The target is a bacterial JAB domain-containing protein.

Target sequence: MNILNNHVKQKIKEHSLNETPRECCGLILDIGGEIEVLRCKNVAKDNKKNFRIDEIDYLNASKRGSIKAYYHSHPHDEVGRFSGADAQVSRAQNIPLIMYSIFHDNFYQLDHE

Starting minibinder sequence: QLPKAFRLVVPGPDGDDPTDVFVIVVMFGDDASDEDVREALEEILEEYPDHPPVREAIEEFLNQ

Structure prediction before any mutation:
Amino acid sequence: MNILNNHVKQKIKEHSLNETPRECCGLILDIGGEIEVLRCKNVAKDNKKNFRIDEIDYLNASKRGSIKAYYHSHPHDEVGRFSGADAQVSRAQNIPLIMYSIFHDNFYQLDHE
Amino acid sequence: QLPKAFRLVVPGPDGDDPTDVFVIVVMFGDDASDEDVREALEEILEEYPDHPPVREAIEEFLNQ
Repeated sequence: MNILNNHVKQKIKEHSLNETPRECCGLILDIGGEIEVLRCKNVAKDNKKNFRIDEIDYLNASKRGSIKAYYHSHPHDEVGRFSGADAQVSRAQNIPLIMYSIFHDNFYQLDHE
Repeated sequence: QLPKAFRLVVPGPDGDDPTDVFVIVVMFGDDASDEDVREALEEILEEYPDHPPVREAIEEFLNQ
């Protein structure tokens, strides 16, 4: 199942652009075999460079389906690749991490290893 | 150097469903200092004051 299909990409892009200059964050869910994007509030204090997924949003998402990936945006970075912190989250979380680069208009996915 | 990602499952809200949990997911930018990470985790501790597992996890994270 491709979690980064055109529907998912459009939803993430829309969320990212609505939140700029803050990082957006959210979840990719499998709900009964359907892949869905769920926007979450980024409650990090420095939400231009960090994200913290609102715990209530996460709880509500977990009741709807299986969480398949985290996503977030980089609104300011001219480099279109994952940062070192992004890589650490993917390995520590054991869940794929998706990043949308607003500057490059491009999607990147780091699978868990 | 402290890790730049923190994840912890904690008890959720009282009342409705006892199986509910909160999941704390935090990711810091590459340029975050150890002091930035420590301050953020101490703020989380203040949000969960009556939760020994949260304190234990944060202390373990801060001590490697």

All structures and binding effects described here are computed predictions, and none has been measured.

The first variant makes two edits to the starting design, which serves as the template: I24R and D31E. The binder's I24, on its second strand, rests against target E55, and its loop residue D31 forms a salt bridge with target K49. The pair is strongly disfavored by the calculation. No reliable bound structure emerges, so the new contacts are unknown. D31E keeps its charge, while I24R puts a long cation near target R52 and seems the more disruptive, but neither edit is tested alone.

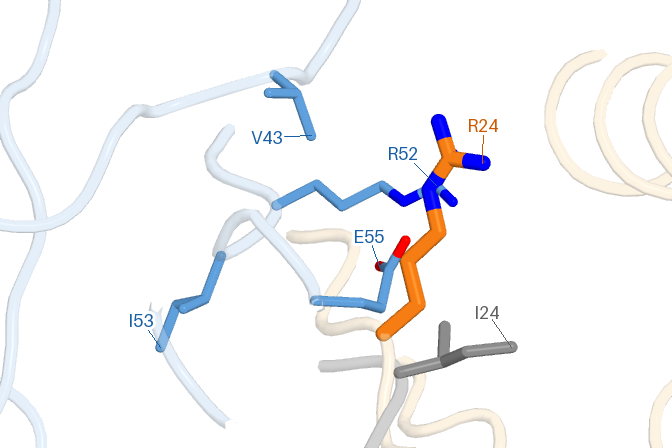
I24R, with the variant laid onto the template's pose near target V43, R52, I53 and E55; in the close-ups, old side chains are gray, new ones orange and target residues blue. Only one of the repeated predictions is pictured each time, with dashes for its possible hydrogen bonds; a bond that most other predictions lack is treated as absent in the text.

D20V replaces a binder loop aspartate that lies against target L59 and pairs with target K63. By the model, this variant is about as likely to bind as the template. Valine keeps the L59 contact but cannot form the salt bridge, and binder D30 loses its hydrogen bond to the backbone of target A85. The K63 ion pair appears dispensable, perhaps because water competes for such charges.

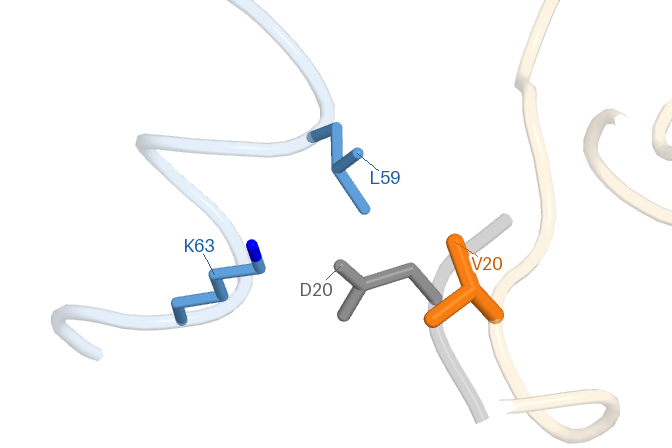
D20V beside target L59 and K63.

M27A shortens a residue on the binder's second strand. The methionine makes a backbone hydrogen bond with target F51, and its side chain lies among target F51, H72, A85, D86 and V89. The variant is expected to be a weaker binder. Alanine retains the backbone bond and the F51 contact but reaches none of the others, and binder K4 and D30 lose hydrogen bonds to the target. A methyl group probably leaves this pocket underfilled.

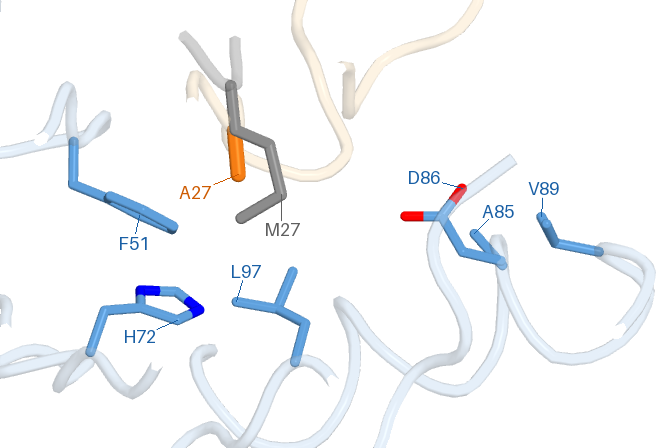
M27A with target F51, H72, A85, D86, V89 and L97.

M27E places a carboxylate in the same pocket, where methionine contacts target F51, V89 and their neighbors. The calculation disfavors this edit too. Glutamate preserves the backbone bond, touches target F51, D86 and V89, and hydrogen-bonds to H72, but its charge sits near that of D86. Hydrogen bonds from binder R7 and D30 also disappear. Together with M27A, this suggests that the pocket needs a side chain that is both long and nonpolar.

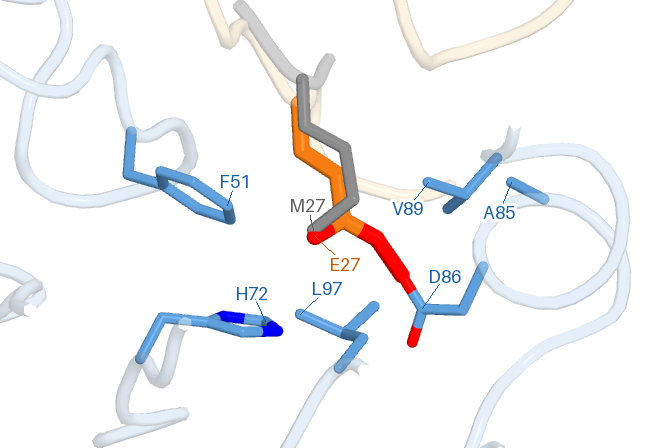
M27E amid target F51, H72, A85, D86, V89 and L97.

On the binder's first strand, R7M removes an arginine that hydrogen-bonds to target Y70 and Q93 and lies along Q93. The calculation shows no clear preference, and the template stays. Methionine settles against target Y70, V89 and Q93, while a few contacts elsewhere drop out, including that of binder F22 with target L59. Nonpolar packing may make up for the lost hydrogen bonds.

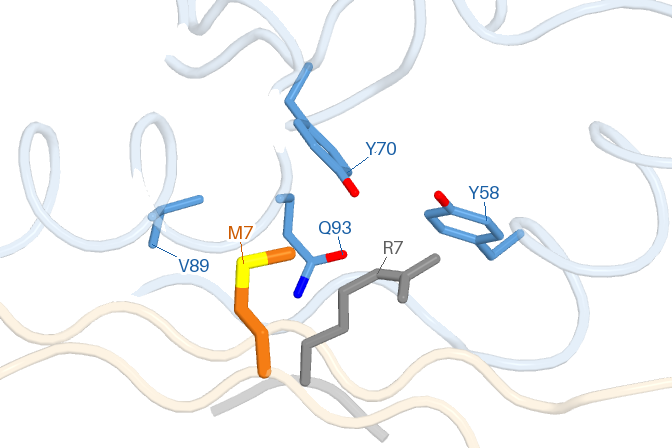
R7M near target Y58, Y70, V89 and Q93.

F6S alters the neighboring binder position, whose phenylalanine only grazes target Q93. By the model, the variant is less likely to bind. Serine grazes Q93 just as lightly, and binder F22 loses touch with target L59, as it does harmlessly in R7M. The contacts therefore do not explain the result. The aromatic ring may instead support the binder's own fold.

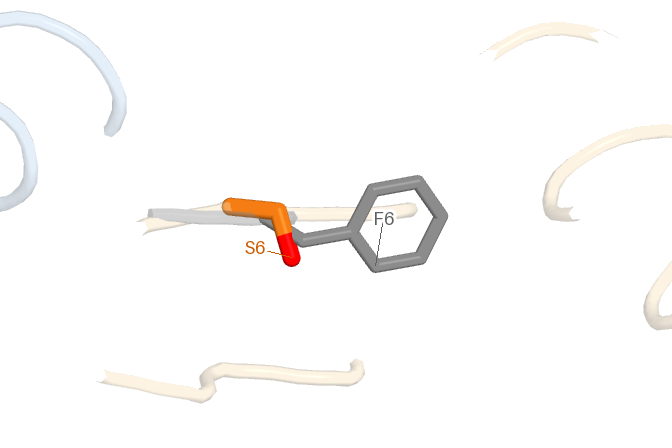
F6S, with no target residue close enough to be drawn.

D30P and Y48F together change two binder loop residues. D30 sits against target S83 and hydrogen-bonds to the backbone of G84 and A85, while Y48 hydrogen-bonds to target E55. Predicted binding is essentially unchanged. P30 makes no consistent target contact, F48 only brushes target R52, and binder F22 again leaves target L59. The hydrogen bonds at these positions seem nonessential, at least with these replacements.

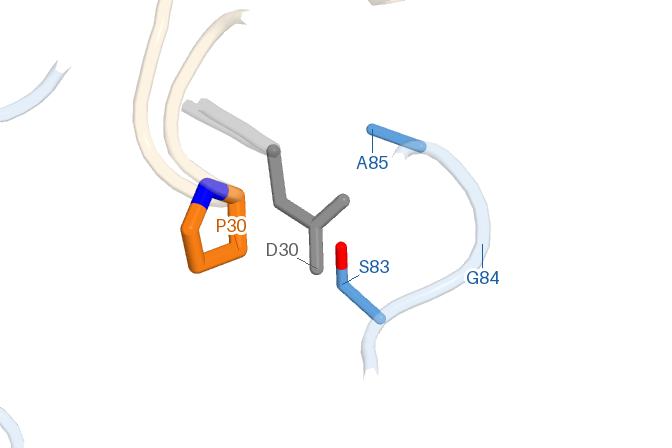
D30P next to target S83, G84 and A85.

V23Q exchanges a valine on the binder's second strand that rests against target Y58. The variant is expected to bind about as well as the template. Glutamine keeps the contact and adds a hydrogen bond to Y58. That bond may only repay the cost of taking the amide out of water.

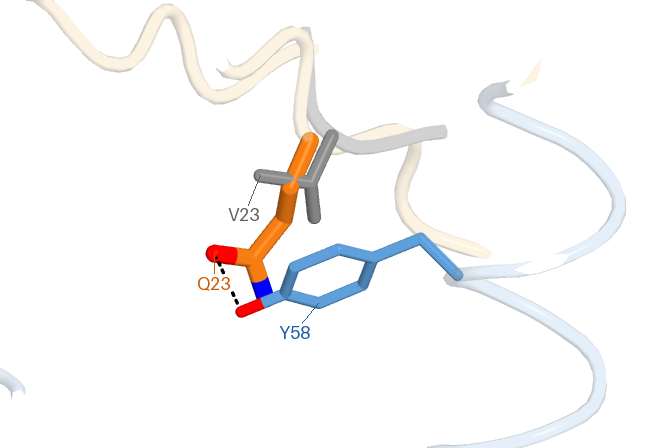
V23Q alongside target Y58.

E47T removes a charge from the binder's first helix, where E47 forms a salt bridge with target R52 but also lies near the like-charged target E55. The edit is neither favored nor disfavored by the calculation. Threonine hydrogen-bonds to R52, and binder Y48 now leans on E55. Binder E43 trades its salt bridge with target K45 for a bond to that residue's backbone, and binder G29 loses a hydrogen bond to target N50. Giving up both an attraction and a repulsion plausibly leaves the balance even.

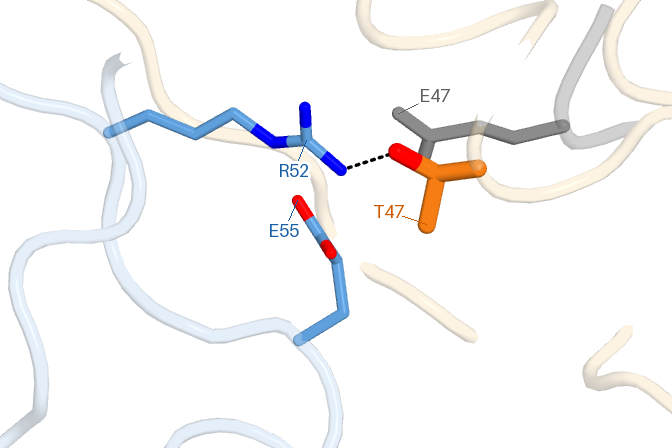
E47T with target R52 and E55.

The next variant combines P3V and F28H. The binder's loop residue P3 has only slight contact with target Q88, whereas F28, on the second strand, lies against target N50. By the model, this design is far less likely to bind, and it cannot be placed on the target with confidence. Losing a rigid proline, making the ring more polar, or both could be responsible.

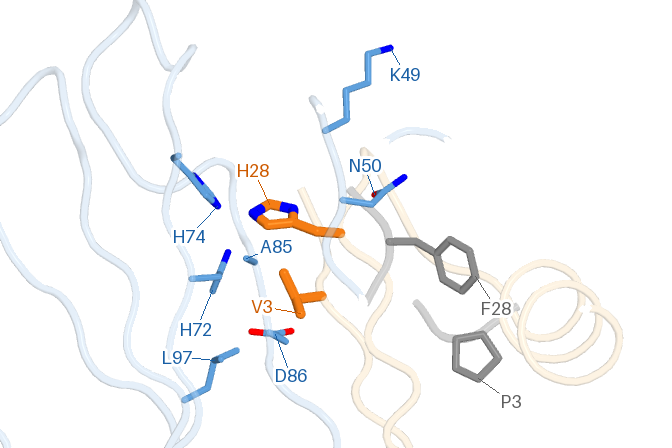
F28H and P3V, shown with target K49, N50, H72, H74, A85, D86 and L97.

F22W and F28Y enlarge two aromatic residues on the binder's second strand. F22 contacts target E55, I56 and L59, and F28 contacts target N50. A weaker binder is expected from this pair. W22 merely skims I56 and L59, and although Y28 stays against N50, binder G29 loses its backbone hydrogen bond with target K49. Tryptophan may fit poorly or the added hydroxyl may disturb the end of the strand; the variant cannot separate these effects.

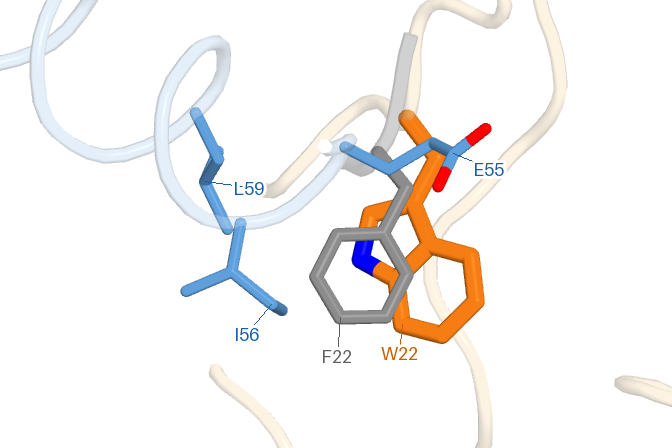
F22W near target E55, I56 and L59.

F28S, made alone, removes the binder ring that covers target N50. It is disfavored by the calculation. Serine hardly reaches N50, and although binder I24 gains contact with target R52, binder K4, F22 and M27 each lose an interaction. A large nonpolar side chain at position 28 probably steadies the strand, which is consistent with the histidine and tyrosine variants, though both carry a second edit.

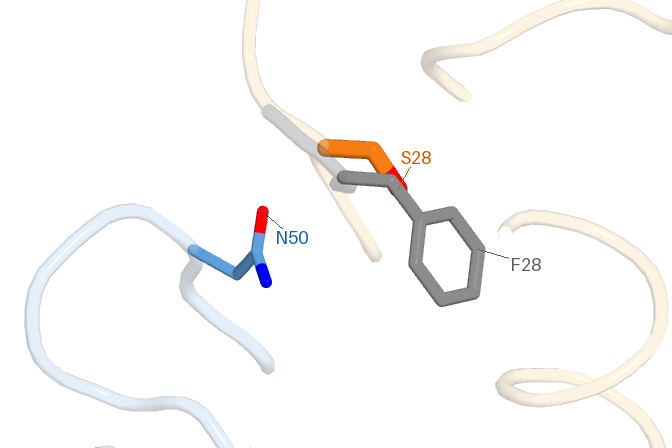
F28S beside target N50.

E47K reverses the charge of the binder glutamate that pairs with target R52 and lies near target E55. The model makes this variant less likely to bind. Lysine forms salt bridges with target D54 and E55 but sits close to the positive R52. Among other shifts, binder E43 loses its salt bridge with target K45, though that also happens with E47T. Since neutral threonine is tolerated, repulsion from R52 is the likelier cause, and the new ion pairs do not seem to offset it.

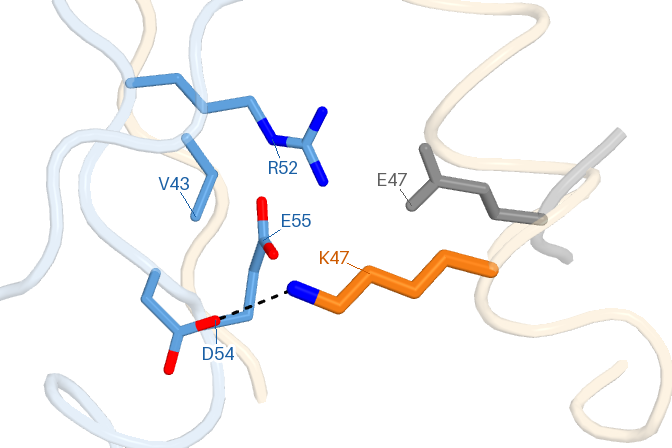
E47K among target V43, R52, D54 and E55.

D30Q and Y48L revisit the binder residues that engage target S83, G84 and A85 (D30) and target E55 (Y48). This combination is expected to bind more weakly. Q30 only brushes S83 and G84, L48 has no lasting target contact, and binder F22 draws away from target I56 and L59. D30P with Y48F gives up the same hydrogen bonds without penalty, so their loss is an insufficient explanation. An aromatic ring at 48 may matter, but the edit at 30 cannot be excluded.

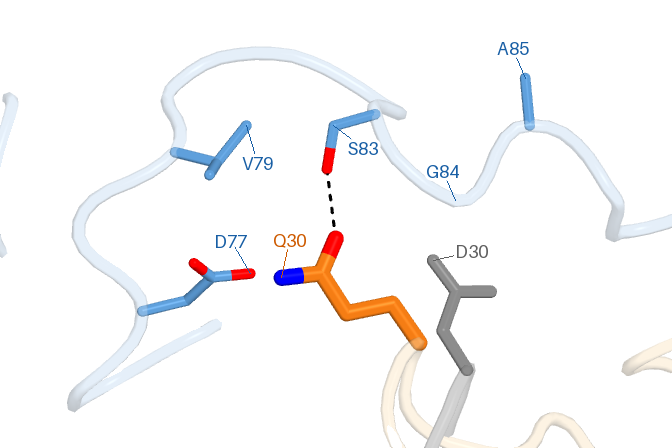
D30Q with target D77, V79, S83, G84 and A85.

F22L puts a smaller aliphatic side chain in place of the binder ring that spans target E55, I56 and L59. The edit is favored by the calculation, and this variant becomes the template. Leucine contacts only E55, and binder V25 loses touch with target Y58, so added contact does not account for the gain. Leucine may simply fit with less strain, a reading compatible with the result for the variant carrying the bulkier tryptophan.

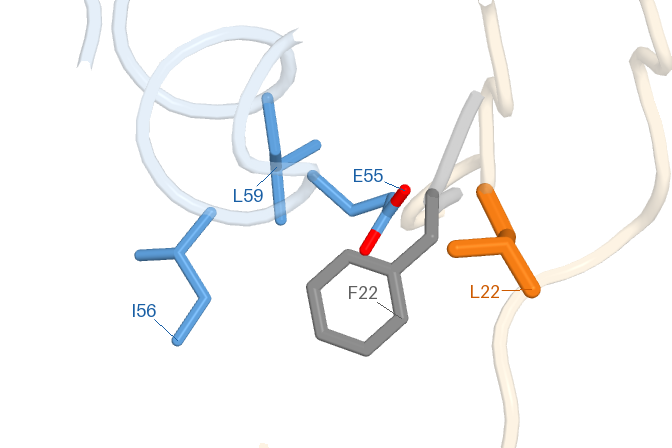
F22L next to target E55, I56 and L59.

V21R and D36E are made on the new template. The binder's V21, on the second strand, just grazes target L59, and D36, on the first helix, has no regular target contact. The variant is expected to be a stronger binder, and both edits are carried forward. R21 still only grazes L59, while E36 forms a salt bridge with target K49. Binder R7 also gains packing against target Y70, and binder M27 loses contact with target A85. The longer reach of glutamate offers a plausible explanation, but neither edit is isolated.

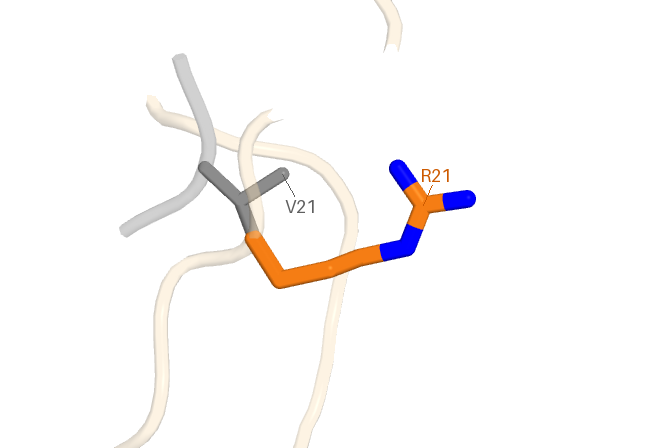
V21R, with no target residue near enough to be drawn.

The best design overall carries V21R, F22L and D36E. It is favored over the starting design by the calculation, and its interface is predicted with confidence.

Final sequence: QLPKAFRLVVPGPDGDDPTDRLVIVVMFGDDASDEEVREALEEILEEYPDHPPVREAIEEFLNQ

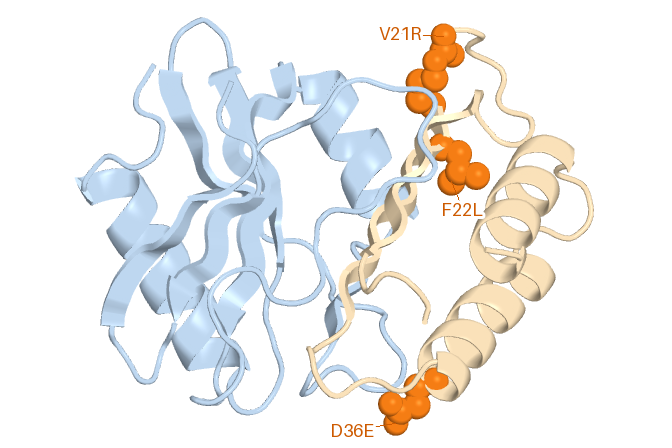
The final complex, with the target in pale blue, the binder in pale orange and the side chains that differ from the start as orange spheres.

Against this target, the predictions favor a binder strand that pairs with the exposed target backbone, with binder V25, M27 and G29 hydrogen-bonded to target I53, F51 and K49. Position 27 wants a long nonpolar side chain, which in the final design lies against target F51 and L97; alanine and glutamate are both disfavored. Phenylalanine is best kept at 28, over target N50, and at 6, where its role may be structural. At 22, leucine is preferred to phenylalanine.

Around this strand, acidic binder residues at 31, 36, 43 and 47 meet target K49, K45 and R52, although position 47 also accepts threonine. Positions 7, 20 and 23 tolerate the polarity changes tried. The predictions argue against lysine at 47, near target R52, and against the pairs I24R with D31E, P3V with F28H, F22W with F28Y, and D30Q with Y48L. An added hydrogen bond or salt bridge does not by itself ensure stronger predicted binding.